# Mutating a minibinder against E. coli YbcL

The starting design is a 91-residue helical minibinder that sits against a loop-rich surface of YbcL, a UPF0098 protein from Escherichia coli. All structures and outcomes here are computed predictions, untested by experiment.

Target: FQVTSNEIKTGEQLTTSHVFSGFGCEGGNTSPSLTWSGVPEGTKSFAVTVYDPDAPTGSGWWHWTVVNIPATVTYLPVDAGRRDGTKLPTGAVQGRNDFGYAGFGGACPPKGDKPHHYQFKVWALKTEKIPVDSNSSGALVGYMLNANKIATAEITPVYEIK

Starting binder: QEKPKLPVKKLDLENLTPAQEDKLIDFQQKAASDMMKLGLTKEERKAYVMDRFGLETEEDLEEYLDFLKNNPKFQLFYNYVMAEDGKWAGP

Backbone model:
């Protein structure tokens, strides 16, 4: 089970397209494309998460959560993380990111921090549905994903503001 | 050049539509970026919010700030406006 992207690679710095738009960051706030393959037997759905463990909150920062991606889908396009959900597969649901809204929020690390790691994970799940809505926290989503996972695949780009 | 305003007194803040919420979030995020570029003090940020959000009195401002702090979608903006040094950065 593996994931690739045309826009991000592990260990590479994010481009400004994937940087937050707000709070001093002037990025495009655009989720990168994700393509996955080698799907495990018994997969009933997929989820996608973006998590920064380096955020100085004591609990990291959840940039994006998406659940209930149909088992027939192995790709999300650029900007799938729109608040309006119009680029997501039918049935997919976005939880609340730690910026406070349902959708993708780009990188905006503190100036002068060492590069933050943004863990883009695709989750293969043994259930068709996870009970998530637009108010579900990243931690709650993560709990439910770990309880139902078969496998994960990850791309971990970095970003810093000097 | 005159920057756009979002007069919030014309909105029913307890019954925002999703489109109104998205517009408010976008405006707040942009306003925070603009305030950071200006290097404003806490009191200057509060005055900036009064101007940009069409608040006319200190009571209007207090009501709006109370609304922000009690709503998870707007708490990030509240915390920035009320920060003592204005150096709070996101993740």
């Amino acid at each position: 089970f593996q994931v690739t992207s045309n826009e991000i690679k592990t260990g590479e710095q994010l481009t400004t397209s994937h940087v937050f738009s707000g709070f001093g960051c002037e990025g495009g706030n655009t989720s990168p494309s994700l393509t996955w393959s080698g799907v495990p037997e018994g997969t009933k759905s997929f989820a996608v998460t973006v998590y920064d463990p380096d955020a100085p909150t004591g609990s990291g920062w959840w940039h994006w959560t998406v659940v209930n991606i149909p088992a027939t889908v192995t790709y999300l396009p650029v900007d799938a993380g729109r608040r309006d959900g119009t680029k997501l597969p039918t049935g997919a649901v976005q939880g609340r990111n730690d910026f406070g809204y349902a959708g993708f929020g780009g990188a905006c690390p503190p100036k002068g921090d060492k590069p933050h790691h943004y863990q883009f994970k695709v989750w293969a799940l043994k259930t068709e549905k996870i009970p998530v809505d637009s108010n579900s926290s990243g931690a709650l989503v993560g709990y439910m994903l770990n309880a139902n996972k078969i496998a994960t695949a990850e791309i971990t780009p970095v970003y810093e503001i000097k | 050049q005159e920057k756009p305003k979002l007069p919030v007194k014309k909105l029913d803040l307890e019954n925002l539509t999703p489109a109104q919420e998205d517009k408010l979030i976008d405006f707040q995020q942009k306003a925070a970026s603009d305030m950071m570029k200006l290097g404003l003090t806490k009191e200057e940020r509060k005055a900036y919010v009064m101007d940009r959000f069409g608040l006319e009195t200190e009571e209007d401002l207090e009501e709006y700030l109370d609304f922000l702090k009690n709503n998870p979608k707007f708490q990030l903006f509240y915390n920035y406006v009320m920060a003592e040094d204005g150096k709070w950065a996101g993740p």

The target's F23 is surrounded by binder residues Q29, A32 and M36 on helix 1, L76 and F77 on helix 4, and W88 in the tail loop. Helix 1 also forms salt bridges to target R83 and E26, while the terminal P91 rests against target W61.

## I to L at position 25, Q to I at 29, L to A at 68

On helix 1, I25 touches target R83, and Q29 meets target F20 and F23. L68, on helix 3, has no steady target contact. This variant is predicted to bind less tightly than the start, which remains the current lead.

L25 shifts to target Y101, and I29 lacks the backbone hydrogen bond to target F23. Binder D22 also loses its salt bridge, so weaker polar anchoring may be responsible.

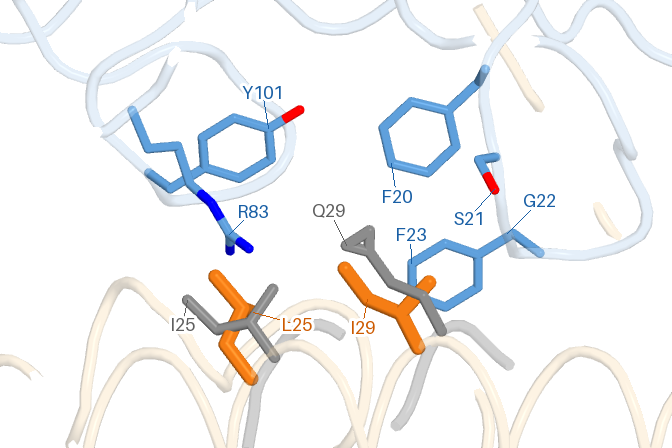
Q to I at 29 and I to L at 25 near target F23, R83 and Y101, with old side chains gray, new ones orange and target residues blue. Each close-up shows one of several predicted models, with close polar atoms joined by dashes; the text counts only contacts that most of the models share.

## D to W at position 22, F to I at 77

D22 pairs with target R83, and F77 leans on target F23. Predicted affinity falls sharply relative to the current lead.

No reliable binding arrangement emerges. Removing both a charge pair and an aromatic contact is a plausible cause.

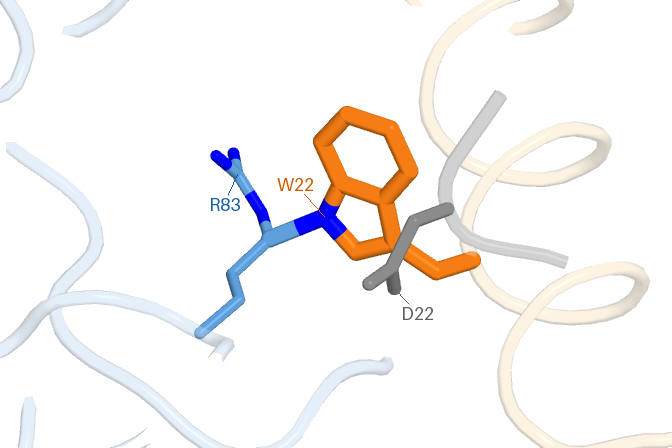
D to W at 22 beside target R83.

## E to D at position 14, Q to A at 29, W to F at 88

Loop residue E14 has no steady target partner, while Q29 and W88 both touch target F23. The computed verdict is favorable, and this becomes the current lead.

A29 keeps the backbone hydrogen bond and meets target G22 and F23, and F88 retains its aromatic contact. Smaller side chains may fit this loop better, though no mutation is isolated.

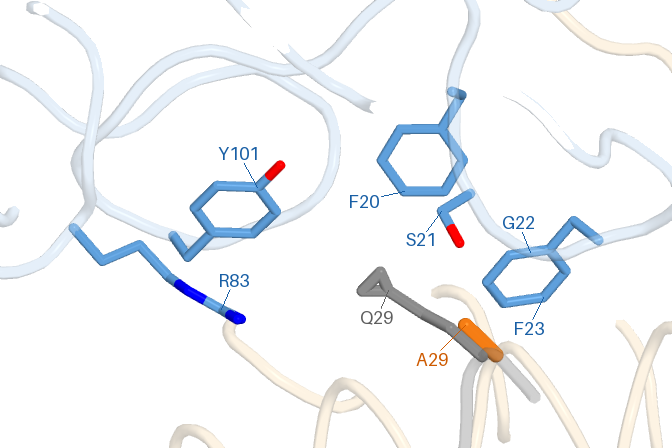
Q to A at 29 beside target G22 and F23.

## A to L at position 32, S to H at 33, P to A at 91

A32 touches target F23, S33 hydrogen-bonds to the target backbone at F23 and G24, and P91 lies against target W61, H63 and F99. This variant is expected to bind far less tightly.

Its placement is uncertain. Larger helix residues may crowd the target loop, while alanine offers less surface at the tail.

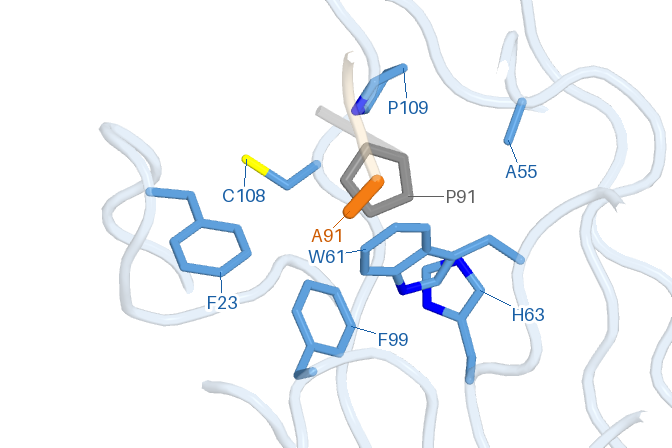
P to A at 91 near target W61, H63 and F99.

## A to W at position 32, G to Y at 90

A32 faces target F23, and G90 grazes a target patch including P56, C108 and P110. Modelled affinity drops steeply.

The complex has no dependable geometry, perhaps because one or both sites lack room for a ring.

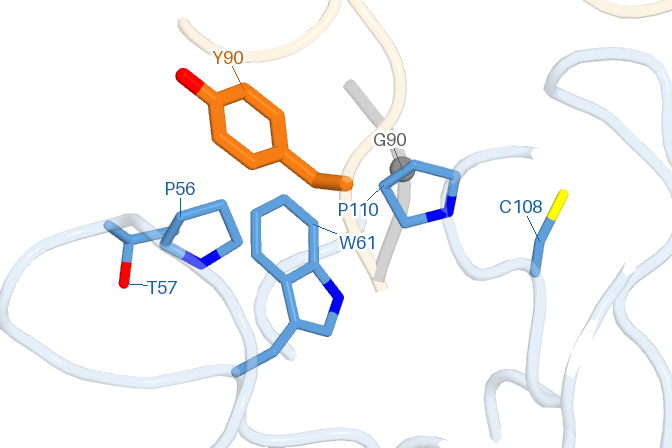
G to Y at 90 near target P56, C108 and P110.

## A to P at position 29, R to K at 45

A29 meets target G22 and F23, while R45 on helix 2 has no steady target contact. The predicted verdict is favorable, and both mutations carry forward.

P29 adds target F20 and keeps the backbone bond, which proline can accept through its carbonyl. Binder Y80 now reaches target F23 too. The compact, rigid ring probably helps seat the helix, although K45 could contribute.

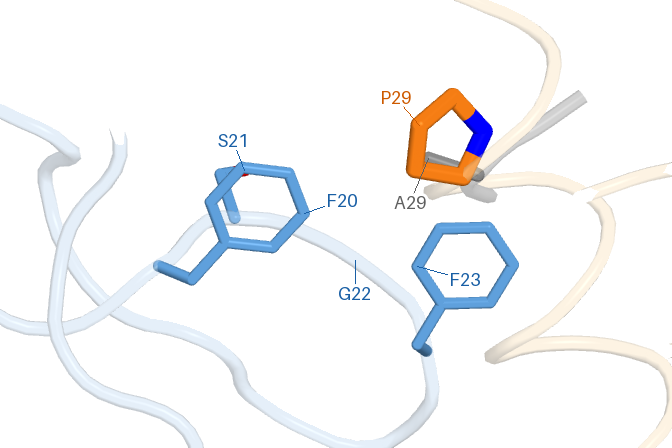
A to P at 29 against target F20, G22 and F23.

## K to E at position 10, P to A at 29, Y to D at 48

P29 spans target F20, G22 and F23. Neither K10 (loop) nor Y48 (helix 2) steadily touches the target. This variant is predicted to bind much more weakly than the current lead.

A29 retains only target F23, and binder D22 loses its salt bridge. That fits a preference for proline, but D48 might also disturb the fold.

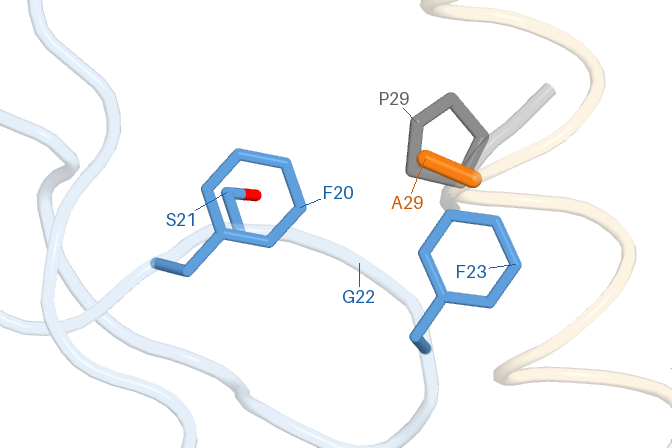
P to A at 29 beside target F20 and F23.

## P to W at position 29, S to I at 33, K to Y at 73

P29 and S33 hold the target's F23 loop, and loop residue K73 touches target G100. Computed affinity decreases greatly.

The binder finds no convincing position. Tryptophan may be too bulky, and isoleucine lacks serine's hydrogen-bonding hydroxyl.

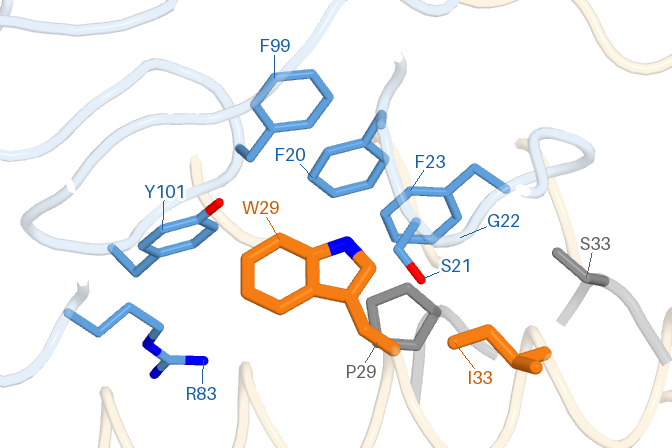
P to W at 29 and S to I at 33 near target F20, G22 and F23.

## I to F at position 25, P to I at 29, F to V at 77

I25 touches target R83 and Y101, while P29 and F77 flank target F23. The modelled verdict is strongly unfavorable.

F25 keeps only target Y101, I29 misses target F20, and V77 hardly reaches target F23. Binder Y80 lets go as well, suggesting a looser pocket around that ring.

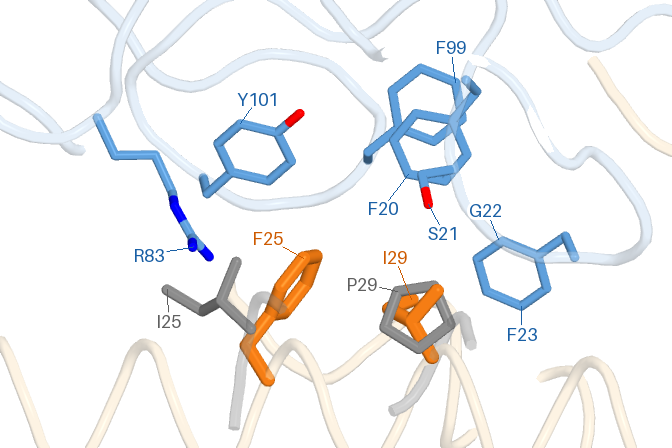
P to I at 29 and I to F at 25 near target F23 and Y101.

## M to V at position 36, F to W at 77

Both old residues touch target F23, and M36 also meets target G24. Far weaker binding is predicted.

There is no trustworthy pose to inspect. Short, branched valine and oversized tryptophan could each distort the pocket.

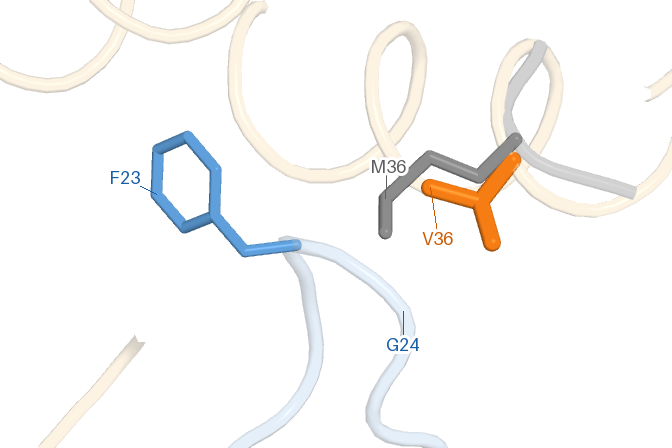
M to V at 36 beside target F23 and G24.

## I to E at position 25, P to N at 29, P to W at 91

I25 contacts target R83 and Y101, P29 the target's F23 loop, and P91 target W61 and F99. Expected affinity falls a long way.

E25 gains a salt bridge to target R83, and W91 reaches target F23, but binder L76 and F77 lose that ring. The new contacts apparently fail to compensate.

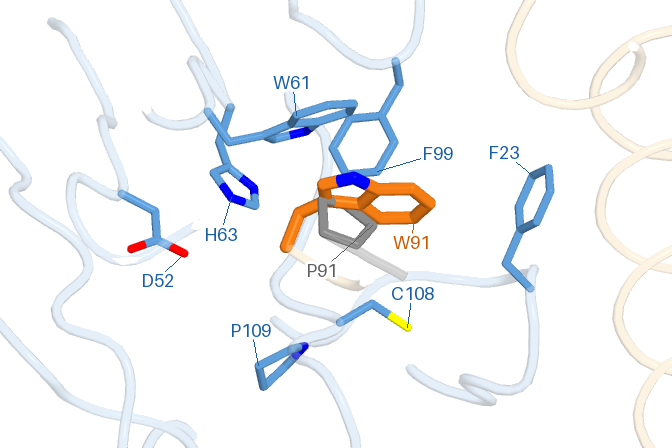
P to W at 91 among target F23, W61 and F99.

## K to E at position 10, N to D at 71

Neither loop residue has a steady target contact. The computed verdict is favorable, and both mutations join the current lead.

The new acids make no steady contact either, but neighboring P72 now touches target R96. Added negative charge may suit that arginine, though the contacts do not settle the cause.

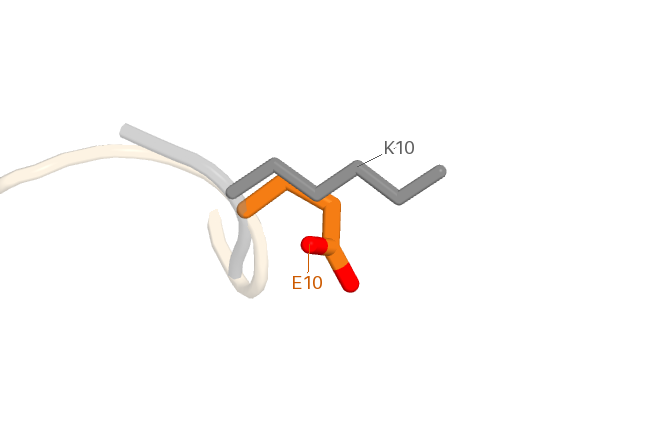
K to E at 10, with no target residue close enough to draw.

## I to W at position 25, S to N at 33, P to M at 91

I25 sits against target R83 and Y101, S33 bonds to the target backbone, and P91 meets target W61 and F99. This variant is predicted to bind far less tightly.

N33 and M91 add hydrogen bonds to target C25 and C108, respectively, and W25 lies across target F99 to Y101. However, binder D26 loses its salt bridge and P29 leaves target F20, so extra bulk may displace helix 1.

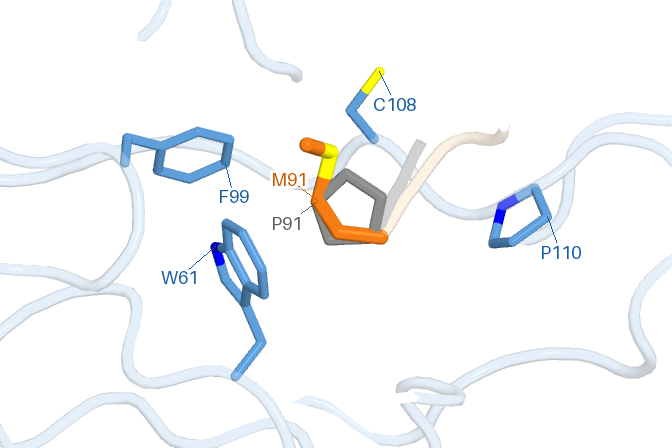
P to M at 91 near target W61, F99 and C108.

## I to L at position 25, P to W at 72

I25 touches target R83 and Y101, and P72 touches target R96. Modelled affinity decreases sharply.

W72 keeps its partner, and binder E21 gains a salt bridge to it. Yet L25 leaves target R83 and binder D22 loses its bridge, as in the earlier leucine variant. Isoleucine's shape may matter here.

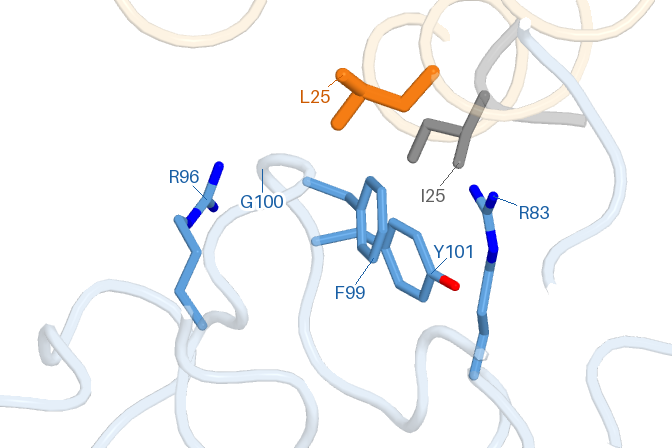
I to L at 25 near target R83 and Y101.

## P to N at position 29, K to R at 73, A to P at 89

P29 meets target F20, G22 and F23, K73 meets target G100, and A89 has no steady partner. The predicted verdict is heavily unfavorable.

N29 loses target G22, while R73 and P89 only brush the target. Binder L76 moves from target F23 to F99, possibly weakening the pocket.

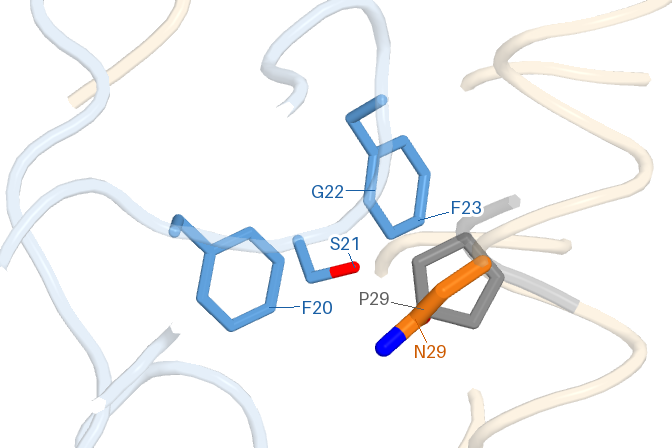
P to N at 29 beside target F20, G22 and F23.

## F to E at position 27, P to N at 29, A to P at 89

Of these, only P29 steadily touches the target, at its F23 loop. Binding is expected to be much weaker than for the current lead.

N29 adds a hydrogen bond to target S21, E27 makes no steady contact, and P89 skims target P110. Binder I25 loses its partners and L76 again leaves target F23, which probably outweighs the new bond.

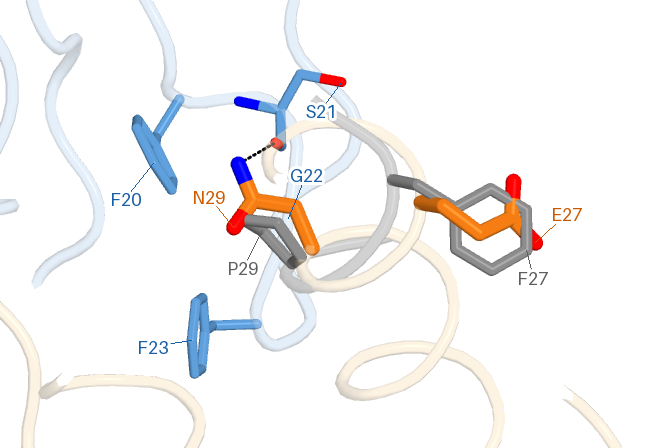
P to N at 29 and F to E at 27, with target F20 through F23.

## F to M at position 88, A to F at 89

In the tail, F88 touches target F23 and A89 has no steady contact. Predicted affinity is roughly maintained, so the current lead stays.

M88 reaches target F23, G24 and P110, and F89 meets target F23, W61 and F99. Binder F77 loses its contact, suggesting an even trade.

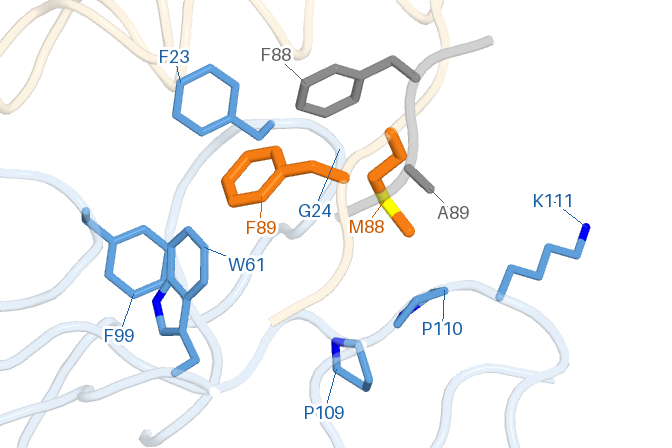
F to M at 88 and A to F at 89 near target F23, W61 and P110.

## D to W at position 22, F to I at 77, G to M at 90

D22 pairs with target R83, F77 touches target F23, and G90 grazes target C108 and P110. The computed verdict is strongly unfavorable.

No reliable placement results. The first two mutations already did this together, so the effect of M90 is unknown.

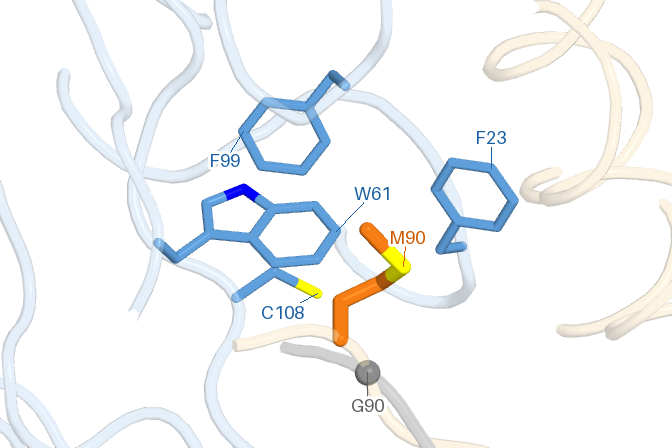
G to M at 90 near target W61 and C108.

## What this target wants from a binder

The best design comes from the variant with K to E at position 10 and N to D at 71. It also carries D14, P29, K45 and F88, and is predicted to bind far better than the start.

Final binder: QEKPKLPVKELDLDNLTPAQEDKLIDFQPKAASDMMKLGLTKEEKKAYVMDRFGLETEEDLEEYLDFLKNDPKFQLFYNYVMAEDGKFAGP

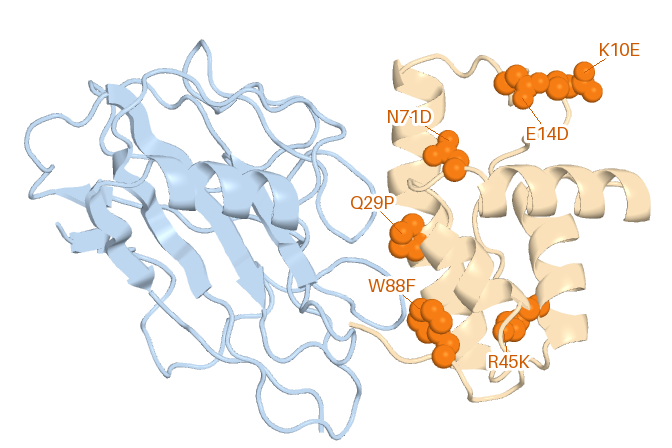
The final complex, with the target pale blue, the binder pale orange and side chains changed from the start as orange spheres.

The predictions favor a close hydrophobic pocket around target F23: compact P29 and A32, longer M36 and L76, and aromatic F77, Y80 and F88. A small hydroxyl at binder position 33 bonds to the target backbone. Acids at 22 and 26, with isoleucine at 25, hold target R83, while binder K37 pairs with target E26 and P91 covers target W61 and F99.

They argue against bulk at binder positions 29, 32 and 33, against disturbing the salt bridges to target R83, and against trading pocket contacts for extra hydrogen bonds. Positions 88 and 89 appear more tolerant of hydrophobic substitutions. Because every variant combines mutations, these individual preferences remain inferences.